# Side-chain swaps in a nanobody against a Lacticaseibacillus DUF2200 domain-containing protein

The target is a DUF2200 domain-containing protein from Lacticaseibacillus.

Target sequence: MTKSVGEMKMASIYALYLNKVRRKGRSQAELNAVLGWLTGWPEEELAALPETLTVAHFCDQAKWTTHADQISGMICGVRVEKVTDPLMRRVREMDKVVDELAKGRPIAKIIRSGQPN

Starting nanobody, numbered sequentially along the chain: QVQLQESGGGLVQAGGSLRLSCAASGRTDSIDSMGWFRQAPGTEREFVAAIFLIDGESYYADSVKGRFTISIDKAKNTVYLQMNSLKPEDTAVYYCAAGDGPIFGGLADYWGQGTQVTVSS

Predicted complex (target, then binder):
């Protein structure tokens, strides 16, 4: 049975993000702060995502920061306008801020501009 | 550290099939996900397929869903990408990726060197 990215459980993705940042010495509170800023989801809800919430529904319900396109344009030198799949663009934005957190960037720099590595 | 080695790329006519392999070696017990990305000239590297090692679930980009199948041989630490019904648009360098978190957005700790797939019309 084949599944698209949008059909994945968002709680499973979040758990993997948390494991990654914790391996680099960052806290759950820090992860919730950057994802909360990016997606507009309340931090307490990020900590308790329903097992039934898909990645697609999470992204559709999000109130994305108006600066999200600056984040996407910095992943591996890829410009935002070359990402044609809206869902994959949002996934890349989340991946990028988690990567920055795991690499030790101060939250103030992640939230303000989404700086590259 | 983990090393990834791709193989199986080549030239194929539209409608044809190829099977890519990616063998992982080194300290593989920390890897949660393995998968494939691709990049054509002048485009971004894009997600193709991934498998989560914890639950064995596989996930695909919409553009390949129903045509490509990812699988794993855990005994050999090798993932495969069976690519069927190939189209010229599938022409790209295909990269194996692995990491300790989700990798479908490019958040991977380890990458292979890439293998070229060319689909002629």
């Amino acid at each position: 049975m084949t599944k698209s990215v949008g059909e994945m459980k968002m709680a499973s993705i979040y758990a993997l993000y948390l494991n990654k940042v914790r391996r680099k010495g960052r806290s759950q509170a820090e992860l919730n702060a950057v994802l909360g800023w990016l997606t507009g989801w309340p931090e307490e809800e990020l900590a308790a995502l329903p097992e039934t919430l898909t990645v697609a529904h999470f992204c559709d319900q999000a109130k994305w920061t108006t600066h999200a396109d600056q984040i996407s344009g910095m992943i591996c030198g890829v410009r935002v306008e070359k990402v044609t799949d809206p869902l994959m663009r949002r996934v890349r934005e989340m991946d990028k801020v988690v990567d920055e957190l795991a690499k030790g960037r101060p939250i103030a720099k992640i939230i303000r501009s989404g700086q590259p590595n | 550290q983990v090393q990834l080695q791709e193989s199986g790329g080549g030239l194929v006519q539209a409608g044809g099939s190829l099977r890519l392999s990616c063998a992982a070696s080194g300290r593989t017990d920390s890897i949660d996900s393995m998968g494939w990305f691709r990049q054509a000239p002048g485009t971004e590297r894009e997600f193709v397929a991934a498998i989560f090692l914890i639950d064995g679930e596989s996930y695909y980009a919409d553009s390949v869903k129903g045509r490509f199948t990812i699988s794993i041989d855990k005994a050999k630490n090798t993932v495969y990408l069976q690519m069927n019904s190939l189209k010229p648009e599938d022409t790209a360098v295909y990269y194996c990726a692995a990491g300790d978190g989700p990798i479908f957005g490019g958040l991977a700790d380890y990458w292979g060197q890439g293998t070229q797939v060319t689909v002629s019309s």

Every structure and outcome here is a computed prediction, and none rests on measurement.

## G105S

The binder's Gly105, in CDR3, makes a backbone hydrogen bond to the target's Asp95. With serine there, the candidate is a better predicted binder and replaces the starting design as the reference. Ser105 hydrogen-bonds to Asp95, rests against target Arg92 and forms a backbone hydrogen bond with it. A small polar side chain seems to suit this charged patch.

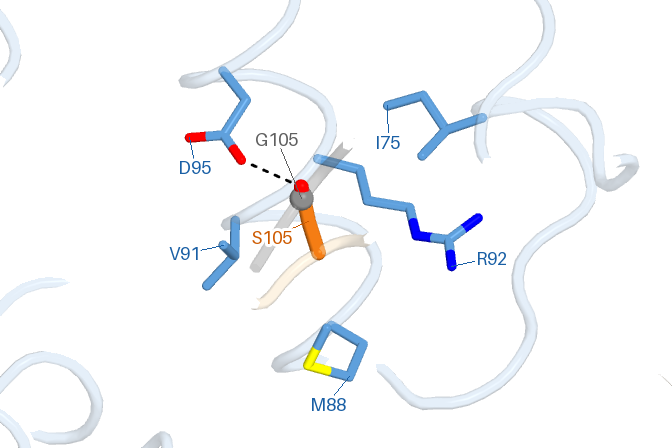
G105S near target Arg92 and Asp95, with the old side chain gray, the new one orange and target residues blue. In every panel, a dashed line is a polar contact in that particular model; some don't hold up in repeat predictions, and the text doesn't count them.

## G106P

Next door, Gly106 only grazes the target's Ile75 and Cys76. Proline makes a poorer predicted binder and is dropped. It brushes target Arg92, while Ser105 loses its backbone bond to that residue, perhaps because the ring constrains the loop.

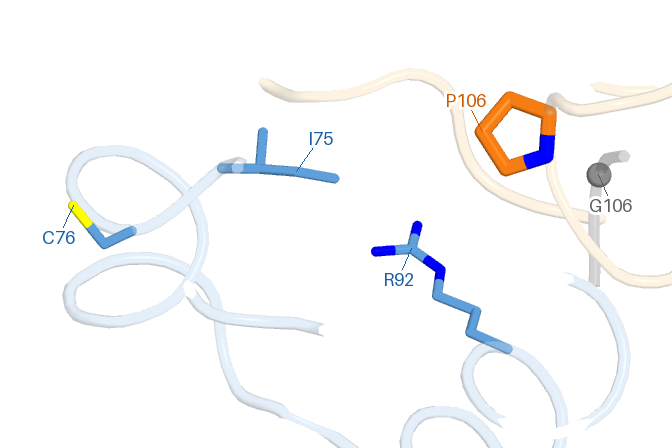
G106P with target Ile75, Cys76 and Arg92.

## S30D + D100W + G101V

In CDR1, Ser30 brushes the target's Arg23. In CDR3, Asp100 has a salt bridge to target Lys20 and a backbone hydrogen bond to Arg23, while Gly101 skims Leu16 and Lys20. This candidate is a much poorer predicted binder and is discarded. No reliable pose emerges. Added bulk and a lost charge pair are plausible causes, but the swaps cannot be separated.

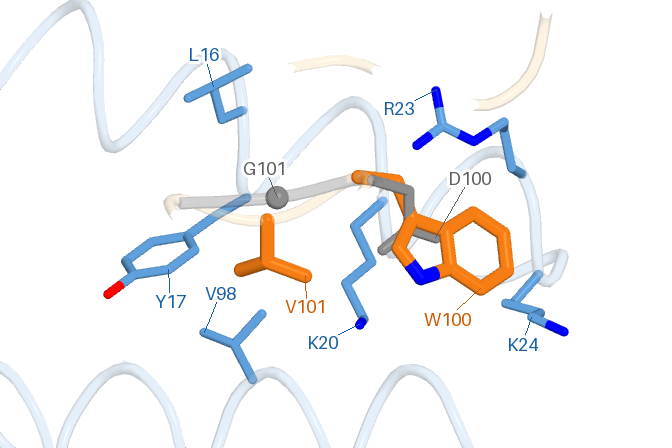
D100W + G101V among target Leu16, Tyr17, Lys20 and Arg23.

## F52I + D55T

In CDR2, Phe52 lies against the target's Met8, Ile13 and Leu16, and Asp55 grazes Ser12. The pair gives a better predicted binder, which becomes the reference. Ile52 keeps Met8 and Leu16, and Thr55 has no lasting contact. Binder Glu57 trades a salt bridge with target Lys3 for a hydrogen bond to Ser12. The loop may settle more comfortably, though neither swap can be credited alone.

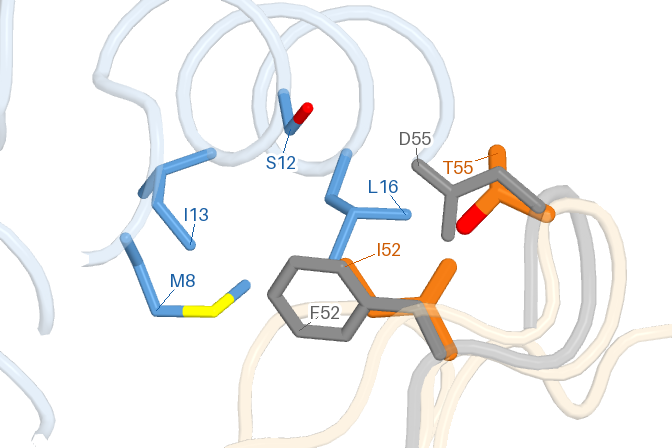
F52I + D55T near target Met8, Ser12, Ile13 and Leu16.

## F104M

Phe104 of CDR3 sits among the target's Val5, Ile13 and Val91. Methionine yields a poorer predicted binder, so phenylalanine stays. Met104 reaches the same residues, but binder Leu107 loses target Ile75. A flexible chain may fill this hydrophobic site less well than a flat ring.

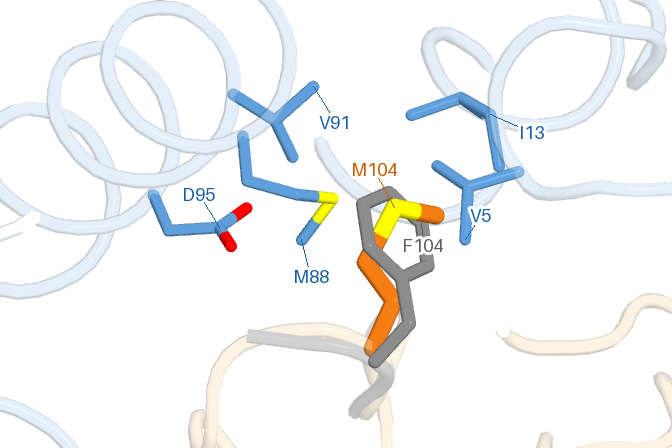
F104M with target Val5, Ile13, Met88 and Val91.

## Y59R + L107I

Tyr59 of CDR2 covers the target's Val5 and Met8, and Leu107 of CDR3 meets Ile75, Asp95 and Asp99. The result is a poorer predicted binder, and the reference stands. Arg59 adds target Lys3 and Ser4, while Ile107 exchanges Ile75 for Lys96. Binder Phe47, Tyr60 and Lys65 each lose a contact near the target's N terminus, which may outweigh the gains.

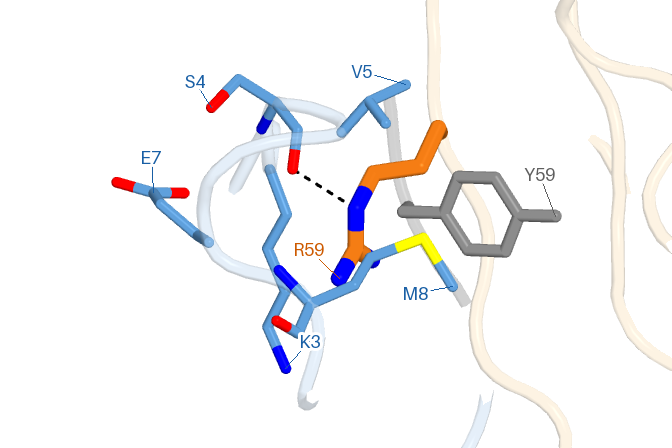
Y59R beside target Lys3, Ser4, Val5 and Met8.

## S30D + S33T + I54V

In CDR1, Ser30 and Ser33 lightly touch the target's Arg23 and Leu16, respectively, while Ile54 of CDR2 has no stable contact. This is a better predicted binder, and all three swaps carry forward. Asp30 lies against Arg23, forming a salt bridge and a backbone hydrogen bond, whereas Thr33 and Val54 add no contacts. The charge pair is the likeliest explanation, though it is not isolated.

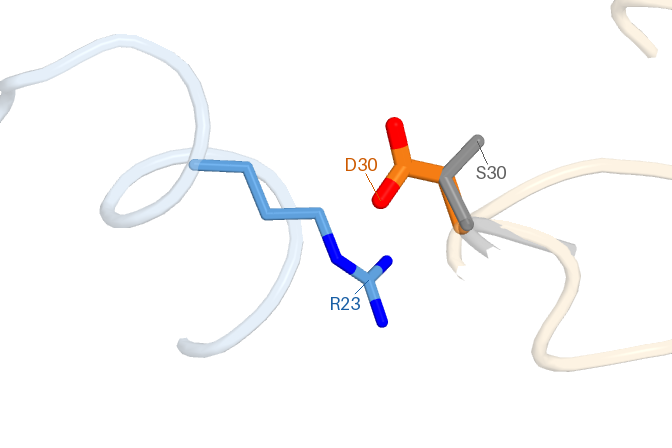
S30D beside target Arg23.

## D29F + F104M + L107K

Asp29 of CDR1 grazes the target's Arg23, Phe104 contacts Val5, Ile13 and Val91, and Leu107 meets Ile75, Asp95 and Asp99. The candidate is a comparable predicted binder and is not adopted. Phe29 stays peripheral, and Met104 exchanges Ile13 for target Met88. Lys107 loses Ile75 and forms a salt bridge with Asp99, although it nears the target's positive Lys103. That bridge may offset a cost from methionine.

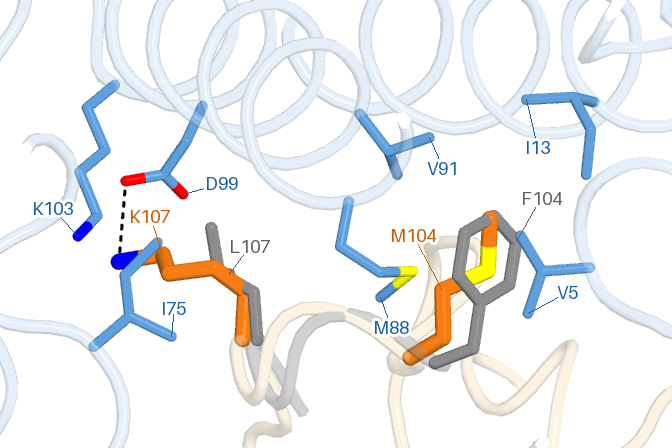
F104M + L107K with target Val5, Met88, Val91, Asp99 and Lys103.

## I52L + S58R + Y59W

These CDR2 positions touch the target at Leu16 (Ile52), Met8 (Tyr59) and, faintly, Lys3 (Ser58). A much poorer predicted binder results, and it is set aside. The new residues keep those contacts, and Trp59 adds target Val5. However, binder Asp30 loses its salt bridge to Arg23 and Glu57 its bond to Ser12, suggesting that the reshaped loop disturbs the wider fit.

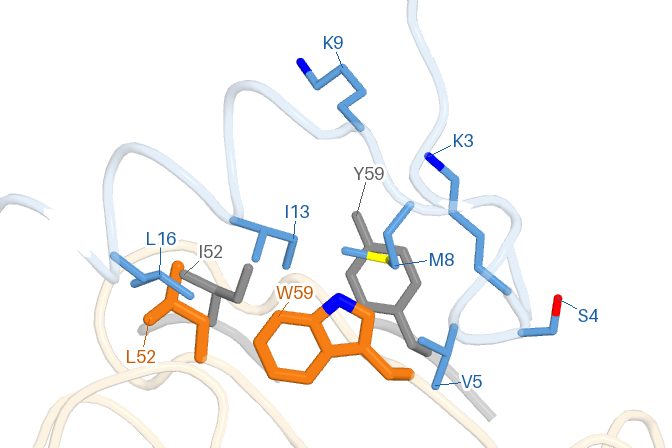
Y59W + I52L near target Val5, Met8 and Leu16.

## D29E + D100E + G106W

Asp29 brushes the target's Arg23, Asp100 pairs with Lys20, and Gly106 skims Ile75 and Cys76. Together the swaps give an equivalent predicted binder, leaving the reference unchanged. Glu29 has no steady partner, Glu100 switches to target Arg23 and Lys24, and Trp106 leans on Arg92. Binder Asp109 picks up Lys20, so the charge pairs appear simply to be redistributed.

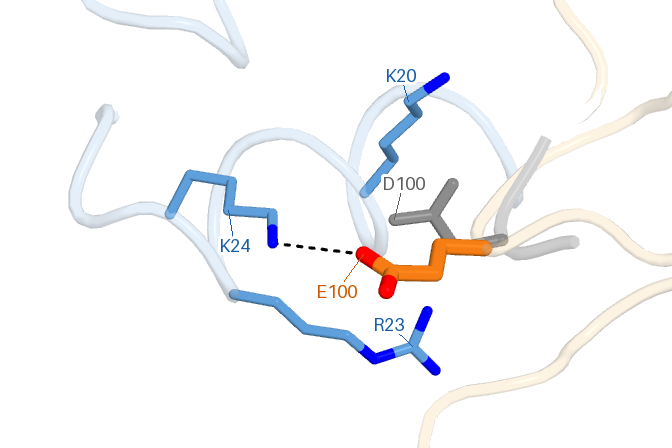
D100E with target Lys20, Arg23 and Lys24.

## F104M

This swap returns alone on the current reference, where Phe104 still meets the target's Val5, Ile13 and Val91. It makes a much poorer predicted binder and is rejected. Met104 trades Ile13 for target Met8, and binder Asp100 no longer lies against Lys20. The ring's shape probably matters beyond its hydrophobicity.

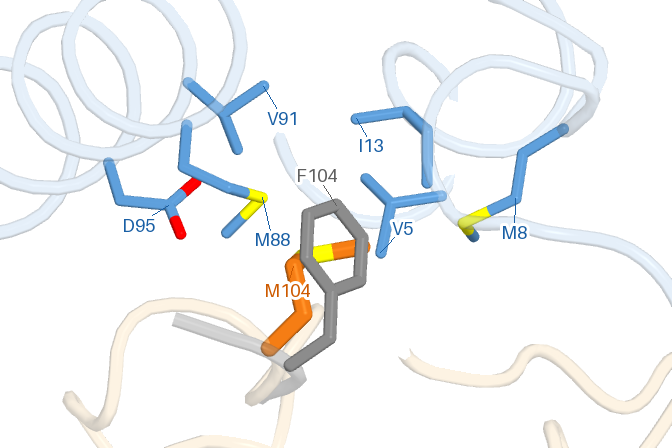
F104M among target Val5, Met8, Ile13 and Val91.

## S105D

Ser105 nestles against the target's Arg92 and Asp95, hydrogen-bonding to both. Aspartate produces a much poorer predicted binder, so serine remains. The nanobody shifts its pose, leaving Asp105 just brushing target Thr2 and Met88. Repulsion from Asp95 in the original pose is a likely cause.

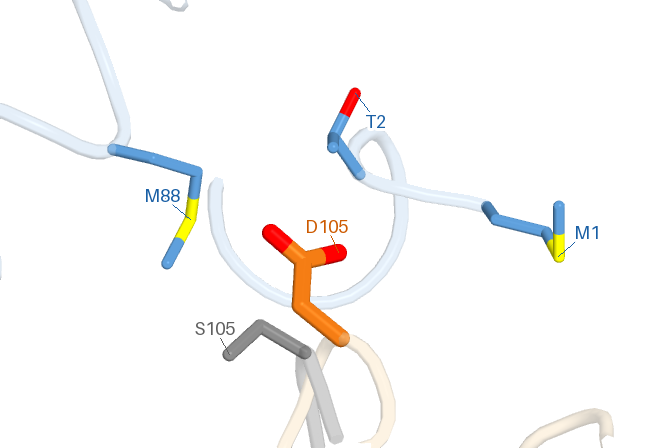
S105D with target Met1, Thr2 and Met88, the old binder laid onto the new pose.

## S58Q

Ser58 of CDR2 makes only glancing contact with the target's Lys3. With glutamine, the candidate is a poorer predicted binder and goes no further. Gln58 touches Lys3 just as lightly, and the contacts do not explain the decline.

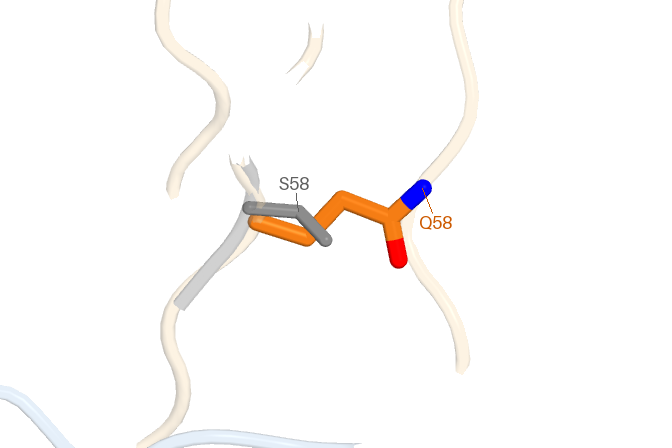
S58Q, with no target residue close enough to draw.

## S105T

Ser105, hydrogen-bonded to the target's Arg92 and Asp95, here gains a methyl group. The outcome is a much poorer predicted binder, and the swap is dropped. Thr105 keeps both bonds and now presses on target Val91, but binder Asp30 loses Arg23 and Glu57 loses Ser12. Branching at this tight spot may nudge the rest of the interface out of place.

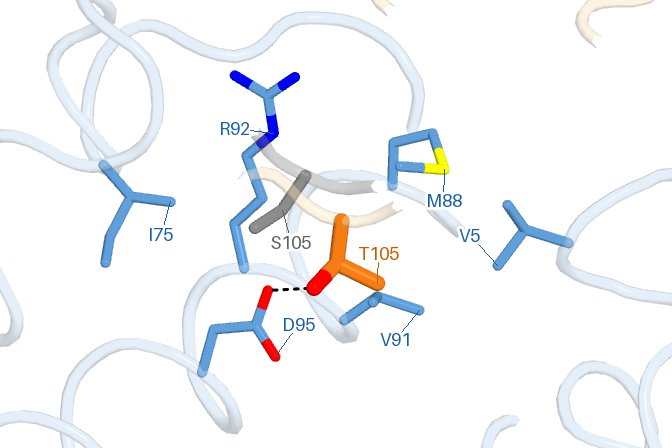
S105T beside target Val91, Arg92 and Asp95.

## F104D

Phe104 occupies the nonpolar site formed by the target's Val5, Ile13 and Val91. Aspartate makes a much poorer predicted binder and is not kept. The complex has no trustworthy pose, consistent with the cost of removing a ring and burying a charge.

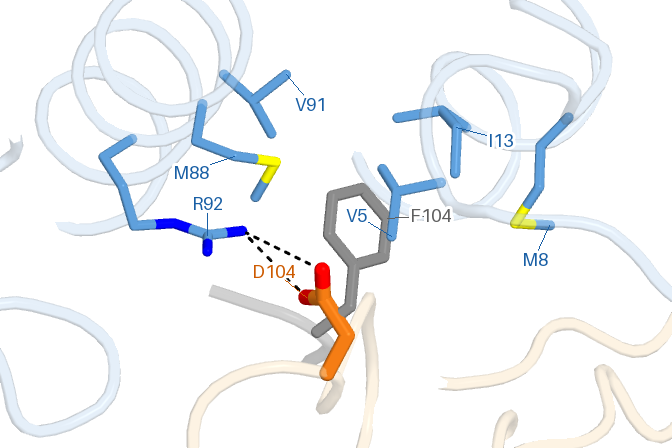
F104D with target Val5, Ile13 and Val91.

## D109N

Asp109 of CDR3 has no persistent target contact in the reference. Asparagine gives a better predicted binder, which takes over as the reference. Asn109 has no steady partner either, and binder Asp30 loses its salt bridge and backbone bond to target Arg23. The contacts leave this gain unexplained.

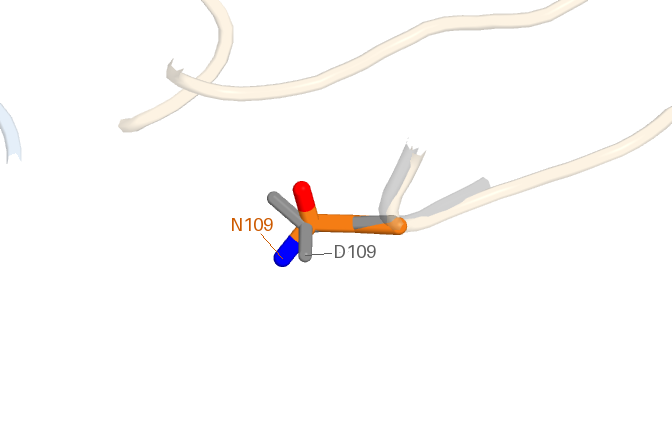
D109N, with no target residue near enough to show.

## Y59R

Tyr59 rests on the target's Met8. Arginine, now on its own, yields a much poorer predicted binder, so tyrosine stays. The pose moves, Arg59 hydrogen-bonds to target Ser12, and the binder's framework loses Val5, Cys76 and Val78. A long, charged side chain seems a weak substitute for a ring on this nonpolar surface.

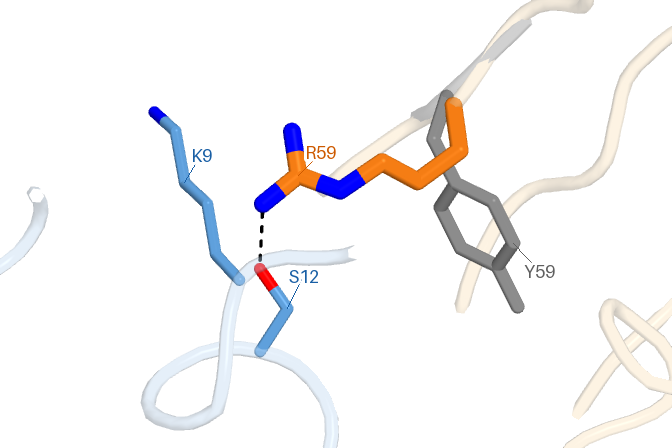
Y59R near target Lys9 and Ser12, the old binder laid onto the new pose.

## D29E

Asp29 just reaches the target's Arg23. The glutamate version is neither a better nor a poorer predicted binder, and the reference holds. Glu29 remains marginal, while binder Asp30 regains its bonds to Arg23, suggesting that those bonds are not decisive.

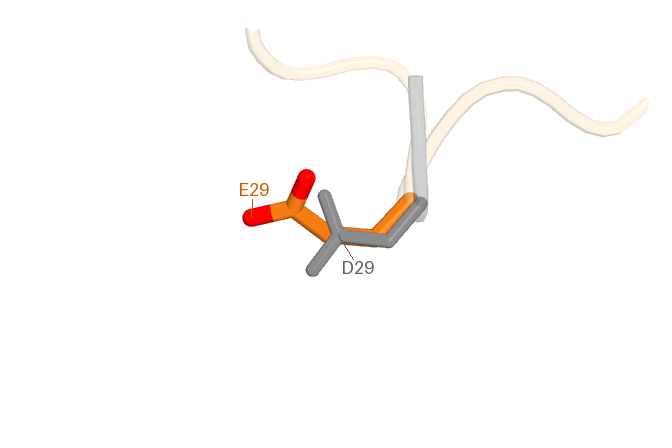
D29E, with no target residue within drawing range.

## I52N + L107F

Ile52 contacts the target's Leu16, and Leu107 touches Ile75, Asp95 and Asp99. The candidate is a poorer predicted binder and is left behind. Asn52 still meets Leu16, while Phe107 keeps the aspartates but loses Ile75. Either that loss or a polar amide against leucine could be responsible.

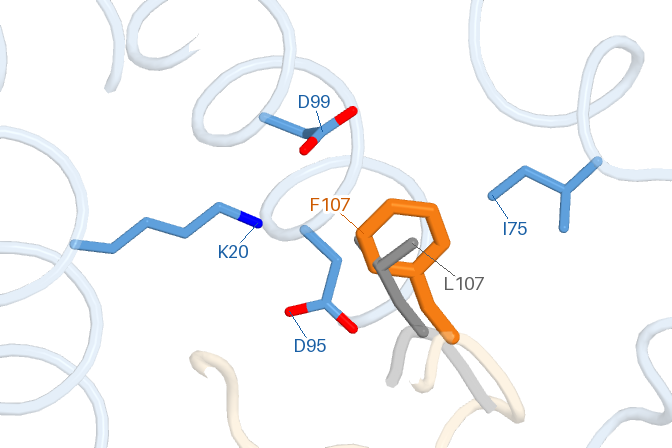
L107F with target Lys20, Ile75, Asp95 and Asp99.

## The resulting design

The best design carries S30D + S33T + F52I + I54V + D55T + G105S + D109N. It is a much better predicted binder than the start, with a confidently modelled interface.

Final sequence: QVQLQESGGGLVQAGGSLRLSCAASGRTDDIDTMGWFRQAPGTEREFVAAIILVTGESYYADSVKGRFTISIDKAKNTVYLQMNSLKPEDTAVYYCAAGDGPIFSGLANYWGQGTQVTVSS

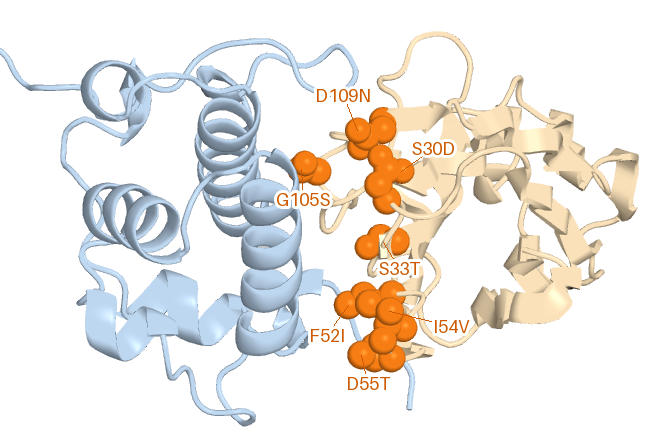
The final complex, with the target pale blue, the binder pale orange and side chains that differ from the start as orange spheres.

## What this target wants

The predictions favor a hydrophobic center. Binder Phe104 sits among target Val5, Ile13, Met88 and Val91, with Pro102 against Ile13, Leu16 and Tyr17. Tyr59 covers Met8, Ile52 meets Leu16, and Leu107 reaches Ile75, although swaps at 52 and 107 appear only in combinations. Position 105 does best with serine, small and neutral enough to hydrogen-bond beside target Arg92 and Asp95.

Around this center, acidic side chains at binder positions 30, 32 and 100 complement target Arg23 and Lys20, and Glu57 hydrogen-bonds to Ser12. The framework contributes too, with Phe47, Tyr60 and Lys65 holding the target's N-terminal stretch, and Glu44, Arg45 and Trp111 lying by Cys76 and Val78. Position 29 appears tolerant, and asparagine is preferred to aspartate at 109.

The predictions argue against methionine or aspartate at 104, threonine or aspartate at 105, proline at 106, arginine at 59, glutamine at 58, and combined bulk at 100 and 101. They favor preserving the fit of the whole interface over adding a local contact.